Side-chain substitutions in a minibinder against a Phytophthora parasitica protein

The target was the integrase SAM-like N-terminal domain-containing protein of Phytophthora parasitica, or possibly one domain of it: MGELDARVEEVLEKTTAEKIKYTYLRAIARFVEWLHTNTDDDRRQTLFTSSFRELQTINAGTITSWLSRPPLRSPVCLDSLSTQDCMRYLTSMEQRGVTGKSTFGNASSAIVYLYTATEYSRPHDFDFQMRRCF

The starting design was an 80-residue minibinder: SLADVSPFEIADAFDRSLARNDLNGFRSFARSHGASPSEAFRKYASIFYGGLDDESDDDEDSDLSAEDRRSFRDFERLLD

Folding the sequences together gives this model.
């Protein structure tokens, strides 16, 4: 295996990793869209960052685009987001007839990525409560 | 072994590696638990995405398209 072959492999890894990151951003966008729709005006003022609230059109597509601009910024104030907010989202999926544990895991994975990629700590009860859905 | 590893531990290792554009962190994580990187990723995908098969019998409630699943399968092959 030559040096050139190793570099080709590295490029393919990075390209594929970016596709996976984008899949995460789409899942985060669906969560954020749901949060925006399902919080009242008072809560929106404290839950969403000021830069995100400047976005004129709020839907999964526009949120995905907003998230895709480097560096990754959280649309929500992660210090304000609660485990209960996340559990409400998972419950909403169940009420729509979504019952597979891969669906709850997919949603959980996207939220975990949001915390990890922005270097925020999850709420202290997050892993315990969310793990109960697996 | 991976059997004793929390889903959130696997997710943390993977997510950190993605965010840092350095998959060697995830590879080291997998090997520290006696697994290949592709084995660890396959378990991750099974837990969070219902596996990567084109004809998965999982619910249609997954956010992963067929193209997305192909990307995940391509990625799995490149980890080892």
């Amino acid at each position: 295996m030559g040096e050139l072959d190793a570099r080709v492999e590295e490029v393919l890894e990075k390209t594929t990793a970016e596709k996976i990151k984008y899949t995460y951003l789409r899942a985060i966008a669906r969560f954020v869209e749901w949060l925006h729709t399902n919080t009242d005006d008072d809560r929106r003022q404290t839950l969403f960052t000021s830069s995100f609230r400047e976005l004129q059109t709020i839907n999964a597509g526009t949120i995905t685009s907003w998230l895709s601009r480097p560096p990754l910024r959280s649309p929500v104030c992660l210090d304000s987001l609660s485990t209960q907010d996340c559990m409400r989202y998972l419950t909403s999926m169940e009420q729509r007839g979504v019952t597979g544990k891969s669906t709850f895991g997919n949603a959980s994975s996207a939220i975990v990525y949001l915390y990890t990629a922005t270097e925020y700590s999850r709420p202290h009860d997050f892993d315990f409560q969310m793990r109960r859905c697996f | 072994s991976l059997a004793d590893v929390s889903p959130f531990e696997i997710a943390d290792a993977f997510d950190r590696s993605l965010a840092r554009n350095d998959l060697n962190g995830f590879r080291s994580f997998a090997r520290s638990h006696g697994a290949s990187p592709s084995e660890a990723f396959r378990k991750y995908a099974s837990i969070f995405y219902g596996g990567l098969d084109d004809e998965s019998d999982d619910d249609e409630d997954s956010d992963l398209s067929a193209e997305d699943r192909r990307s995940f399968r391509d990625f799995e092959r490149l980890l080892d």

The site was largely helical. Target residues I20, Y24, V112, Y113 and F134 offered nonpolar surface, while E13, R26, R30 and R122 formed salt bridges with the binder. All structures and effects on binding described here came from computational prediction, not from laboratory measurement. Each step made substitutions in the template, meaning the best binder so far, and was judged against it.

1. D12H/D68E altered two aspartates that formed salt bridges with target R122 and R26, respectively. The resulting binder was predicted to grip about as firmly as the template. E68 kept its bridge, while H12 instead hydrogen-bonded to target T116, suggesting that the R122 pairing was dispensable.

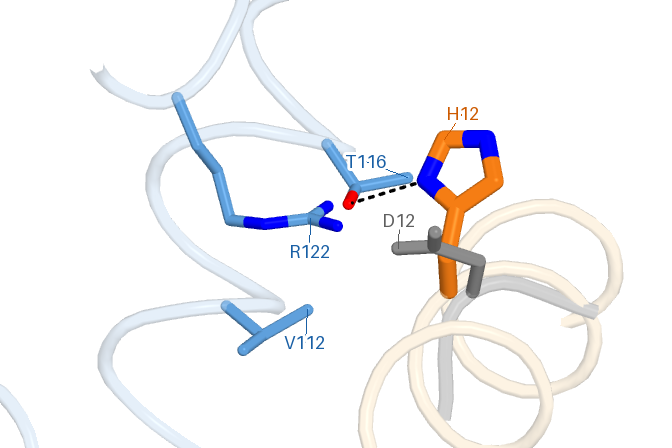
D12H is shown near target V112, T116 and R122, with the old side chain gray, the new one orange and target residues blue. Each close-up shows one of several predicted models, with close polar atoms joined by dashes; some don't hold up in repeat predictions, and the text doesn't count them.

2. L18W/F72Y changed a leucine lying against target A17, K21, Y24 and Y113, and a phenylalanine touching I20. The mutant was expected to bind far less avidly than the template. Y72 gained a hydrogen bond to target T23, but W18 lost the backbone bond to K21, and binder F14 and L23 lost contacts. The bulky indole may have pushed these neighbors away.

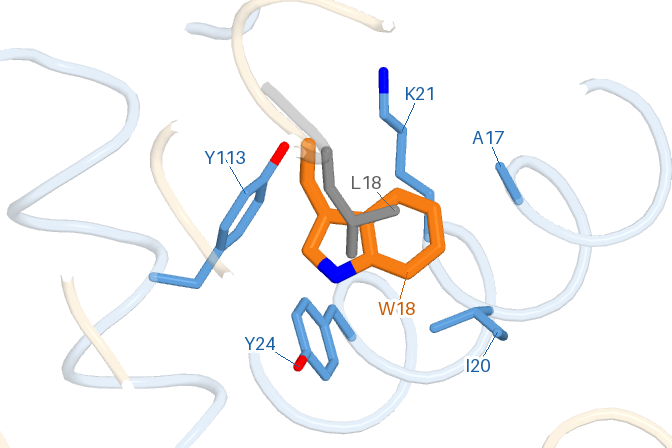
L18W is shown among target A17, I20, K21, Y24 and Y113.

3. D61I/D68Q replaced a loop aspartate touching target V98 and the aspartate paired with target R26. Carrying both, the binder formed a far weaker modelled interaction than the template. It could not be placed reliably, so its contacts were unknown. Losing negative charge near the target's arginines was one possible cause.

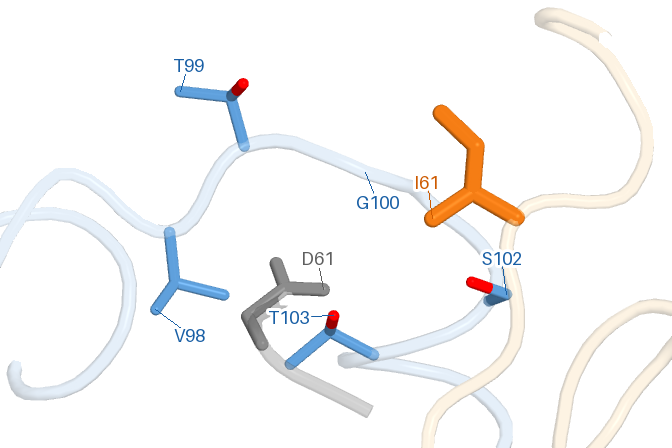
D61I is overlaid on the earlier pose near target V98, T99 and T103.

4. L18W/I47N changed the leucine beside target K21 and Y24, and an isoleucine with no steady partner. In simulations, the variant was predicted to bind far less favorably than the template. N47 reached target F134, but W18 lacked the Y24 contact and K21 backbone bond, and binder F14 and L23 again disengaged. The repetition implicated tryptophan, although it was never tested alone.

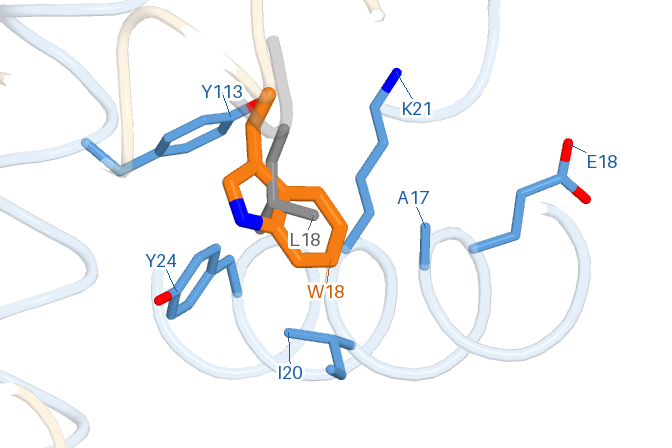
L18W is shown beside target A17, I20, K21 and Y113.

5. F8D/L78S replaced a ring contacting target V112, F126, D127, M130, R131 and F134, and a leucine resting on target L12. The predicted outcome was a loss of binding. D8 sat beside the like-charged target D127, and S78 only grazed E13. Repulsion and lost hydrophobic packing could both have contributed.

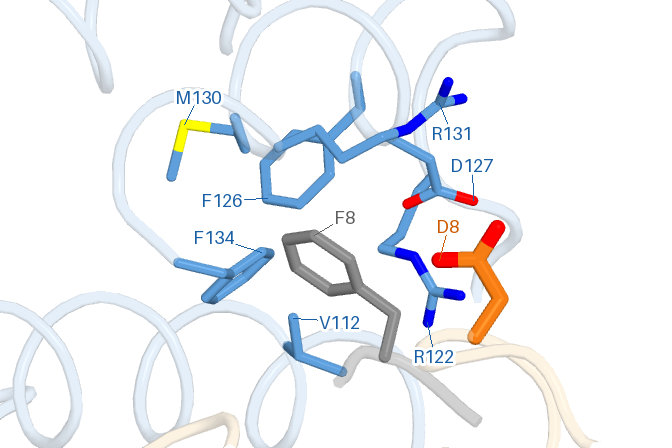
F8D is shown among target V112, D127, M130 and F134.

6. D59N neutralized a loop residue that only brushed target T99 and G100. It yielded a binder computed to hold the target about as firmly as the template. N59 remained equally peripheral, so this charge probably mattered little.

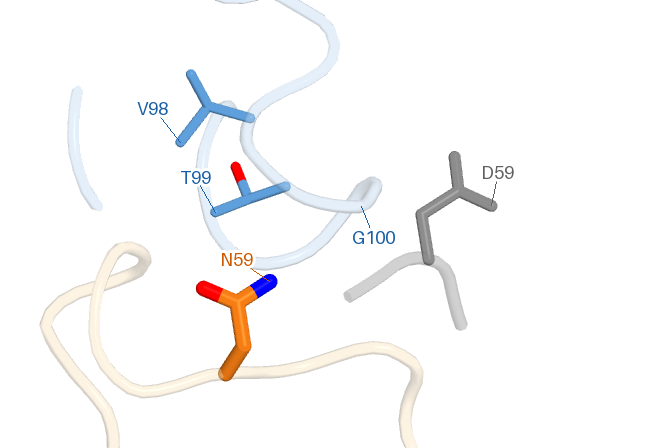
D59N is shown near target V98, T99 and G100, with the old binder overlaid on the new pose.

7. D61S shortened the loop residue touching target V98. The mutant was expected to bind much as the template did. S61 merely skimmed target R30, V98 and T103. Aspartate thus seemed unnecessary here, which pointed to the isoleucine, D68Q or their combination in step 3.

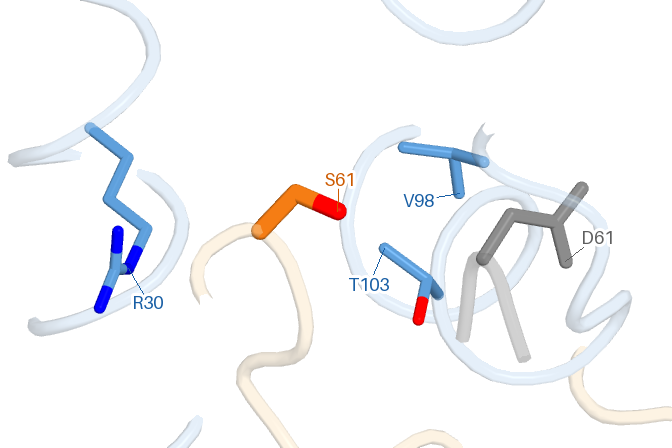
D61S is shown near target R30, V98 and T103, with the old binder overlaid on the new pose.

8. I47F/F72L changed the unengaged isoleucine and the ring on target I20. With this pair, the modelled interaction was stronger, and the variant became the template. F47 lay against target R131 and F134, while L72 retained I20. The new ring plausibly supplied the gain by covering aromatic and arginine surface, though its effect was not isolated.

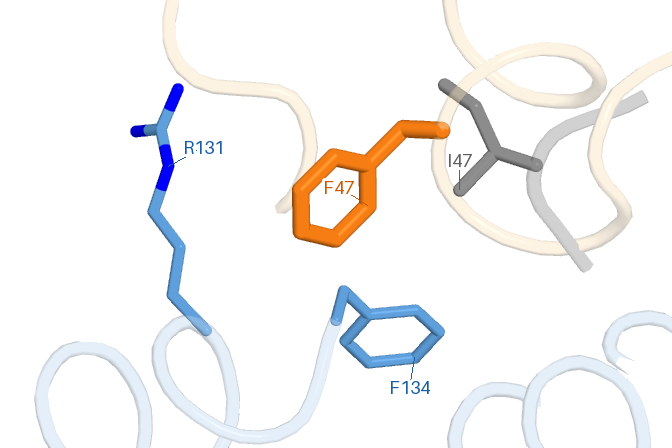
I47F is shown with target R131 and F134.

9. R16K/L18F altered an arginine grazing target T116 and the leucine among target A17, K21, Y24 and Y113. In simulations, the variant was predicted to bind less favorably than the template. K16 stayed marginal, whereas F18 gained target I20 but lost Y113 and the K21 backbone bond. Like tryptophan, phenylalanine appeared too bulky for this position.

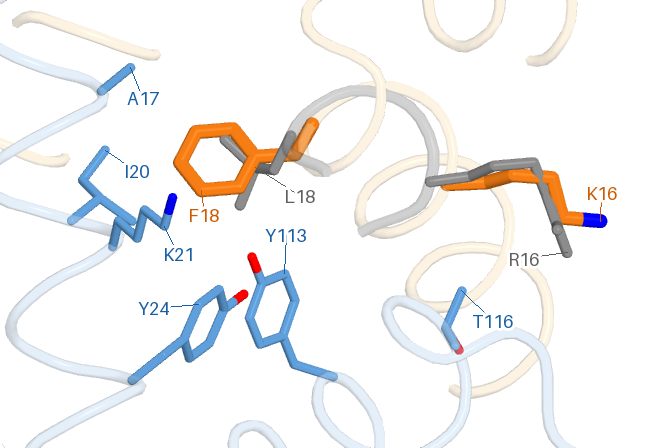
R16K/L18F is shown with target I20, K21, Y113 and T116.

10. F8I/Y44F changed the ring on target V112, D127, M130 and R131, and a tyrosine hydrogen-bonded to target Y24. The computed outcome was no real change in binding. I8 kept those partners except V112, and F44 traded the hydrogen bond for packing against target S109. Nonpolar contact apparently sufficed at both positions.

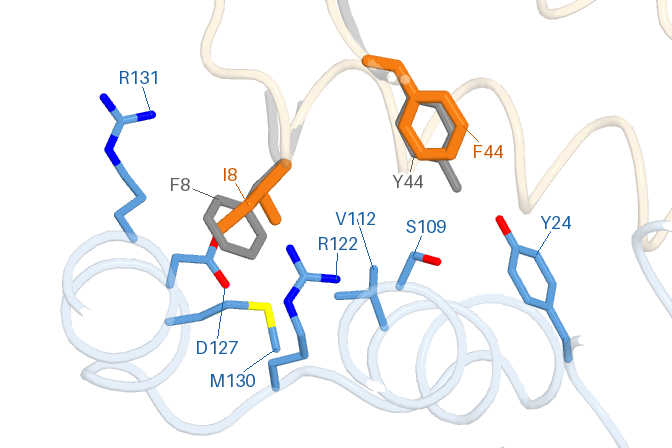
F8I/Y44F is shown with target Y24, S109, D127 and M130.

11. D15H replaced an aspartate that touched target Y113 and T116 and hydrogen-bonded to the Y113 backbone. This binder was predicted to grip more firmly and became the template. H15 kept those interactions, reached target Y24 and V112, and hydrogen-bonded to S109. Imidazole probably suited this mixed surface by combining a flat ring with polar nitrogens.

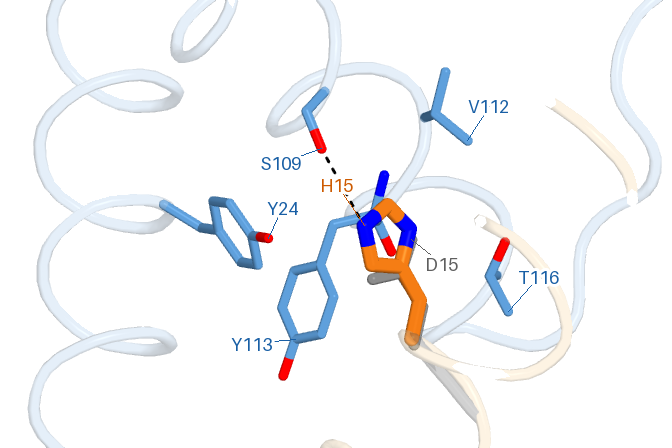
D15H is shown among target Y24, S109, V112, Y113 and T116.

12. F8T/H15N replaced the ring beside target V112 and M130, and the histidine spanning target Y24, S109 and Y113. The mutant was expected to bind less avidly than the template. T8 hydrogen-bonded to target D127 but left V112, M130 and R131, while N15 kept only packing against Y113 and T116. Either smaller, polar residue may have covered too little surface.

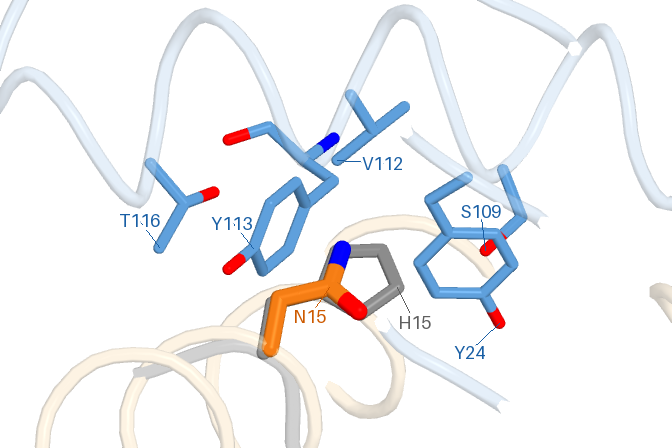
H15N is shown among target Y24, S109, Y113 and T116.

13. F8I/Y49L changed the ring beside target M130 and a tyrosine that lay along target S102, G105 and N106, hydrogen-bonding to the last. The modelled interaction roughly matched that of the template. I8 settled against target V112, R122, F126, D127 and F134, while L49 scarcely reached the target. The tyrosine's contacts therefore seemed expendable.

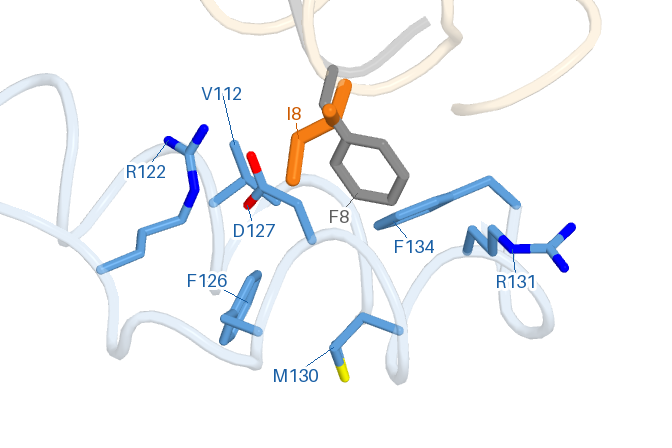
F8I is shown among target V112, F126, D127 and F134.

14. D12L/F75L replaced an aspartate bonded to target T116 and R122, and a ring on target T16, A17 and I20. In simulations, the variant was computed to bind about as favorably as the template. Binder L12 rested on target T116, and L75 retained T16 and I20. The R122 bridge again appeared optional.

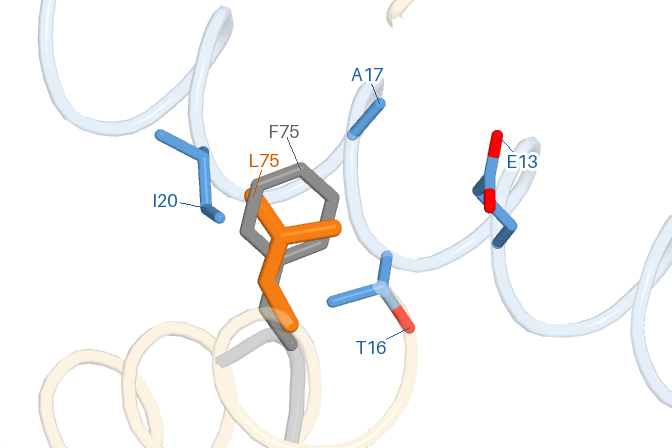
F75L is shown with target E13, T16, A17 and I20.

15. L23F/Y49F altered a leucine touching target E13 and the tyrosine hydrogen-bonded to target N106. The predicted outcome was essentially unchanged binding. F23 added target A17, and F49 kept its packing without the hydrogen bond. Binder H15 also lost its bond to target S109, suggesting that neither bond was decisive.

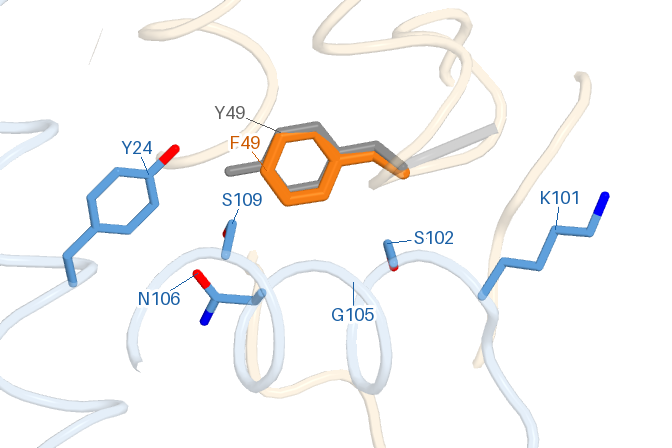
Y49F is shown with target S102, G105 and N106.

16. L72F/F75L exchanged two residues touching target I20, the second also contacting T16 and A17. The resulting binder was computed to grip more firmly and became the template. Both retained I20, and L75 lost A17, so local contacts did not explain the gain. Elsewhere, binder H15 gained a hydrogen bond to target Y24, and H15 and Y44 packed against S109, perhaps reflecting better overall seating.

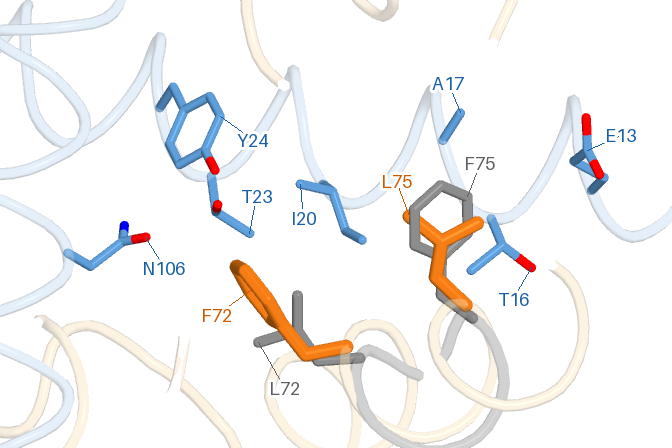
L72F/F75L is shown with target T16, A17, I20 and T23.

17. Y49E/D68Y replaced the tyrosine along target S102, G105 and N106, and the aspartate touching target T23 and paired with R26. The mutant was expected to bind less avidly than the template. E49 made little contact, and Y68 lay against target Y24 and N106. Losing the R26 bridge was a likely cause, consistent with steps 1 and 3, although E49 may have contributed.

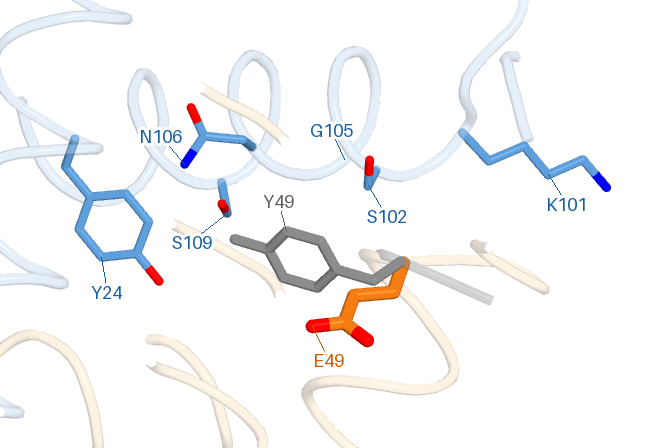
Y49E is shown near target K101, S102 and N106.

18. H15F/F48L changed the histidine hydrogen-bonded to target Y24, S109 and Y113, and a ring on target S108, S109 and F134. Carrying both, the binder formed a weaker modelled interaction than the template. F15 preserved the packing without the hydrogen bonds, and L48 lost S108. A wholly nonpolar ring probably served position 15 less well, though the smaller L48 could have shared responsibility.

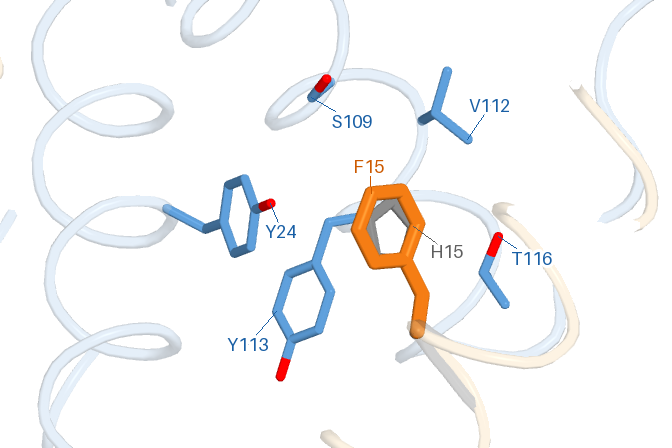
H15F is shown among target Y24, S109, V112 and Y113.

19. P7A/F8L altered a proline touching target R131 and the ring on target V112, D127, M130 and R131. In simulations, the variant was predicted to bind about as favorably as the template. A7 had no steady partner, while L8 retained D127 and M130. Leucine, like isoleucine, apparently provided enough hydrophobic bulk.

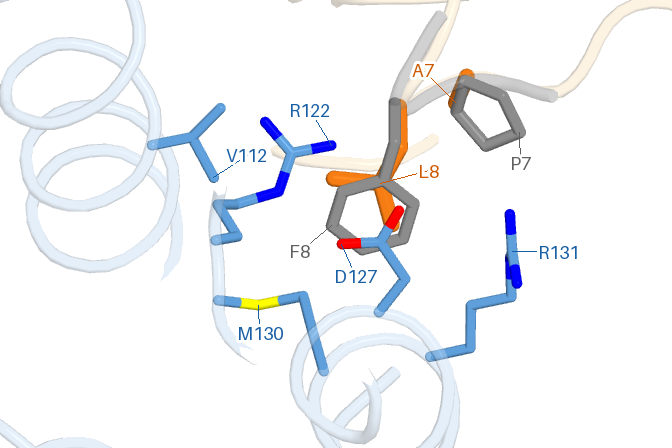
P7A/F8L is shown with target V112, D127, M130 and R131.

The best design came from step 16 and was predicted to bind far better than the start. It carried D15H/I47F/F75L, with position 72 returned to phenylalanine: SLADVSPFEIADAFHRSLARNDLNGFRSFARSHGASPSEAFRKYASFFYGGLDDESDDDEDSDLSAEDRRSFRDLERLLD

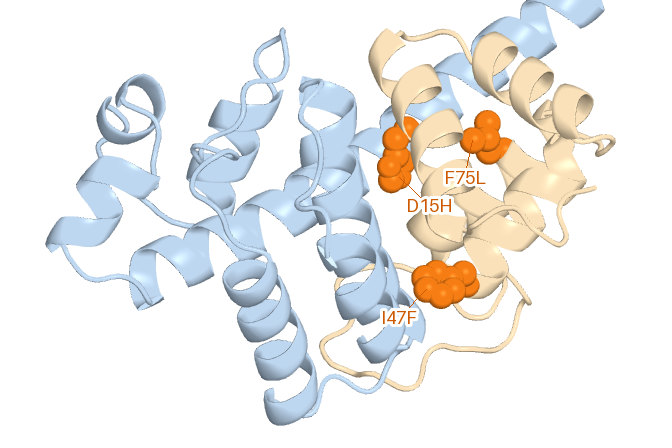
The final complex is shown with the target pale blue, the binder pale orange and the D15H/I47F/F75L side chains as orange spheres.

On the binder's first helix, the predictions favored histidine at 15, packing and hydrogen-bonding among target Y24, S109 and Y113. This was the only gain traced to a single substitution. They also favored leucine at 18 and a sizeable hydrophobic residue at 8, whether phenylalanine, isoleucine or leucine. Elsewhere, the preferred arrangement placed binder F47 and F48 against target F134, F72 and L75 against target I20, and an acidic residue at 68 opposite target R26. Binder positions 12 and 59 did not appear to need their charge.

The choices to avoid, all inferred from paired substitutions, were aromatic residues at 18, small polar or acidic residues at 8, asparagine or phenylalanine in place of H15, and uncharged residues at 68.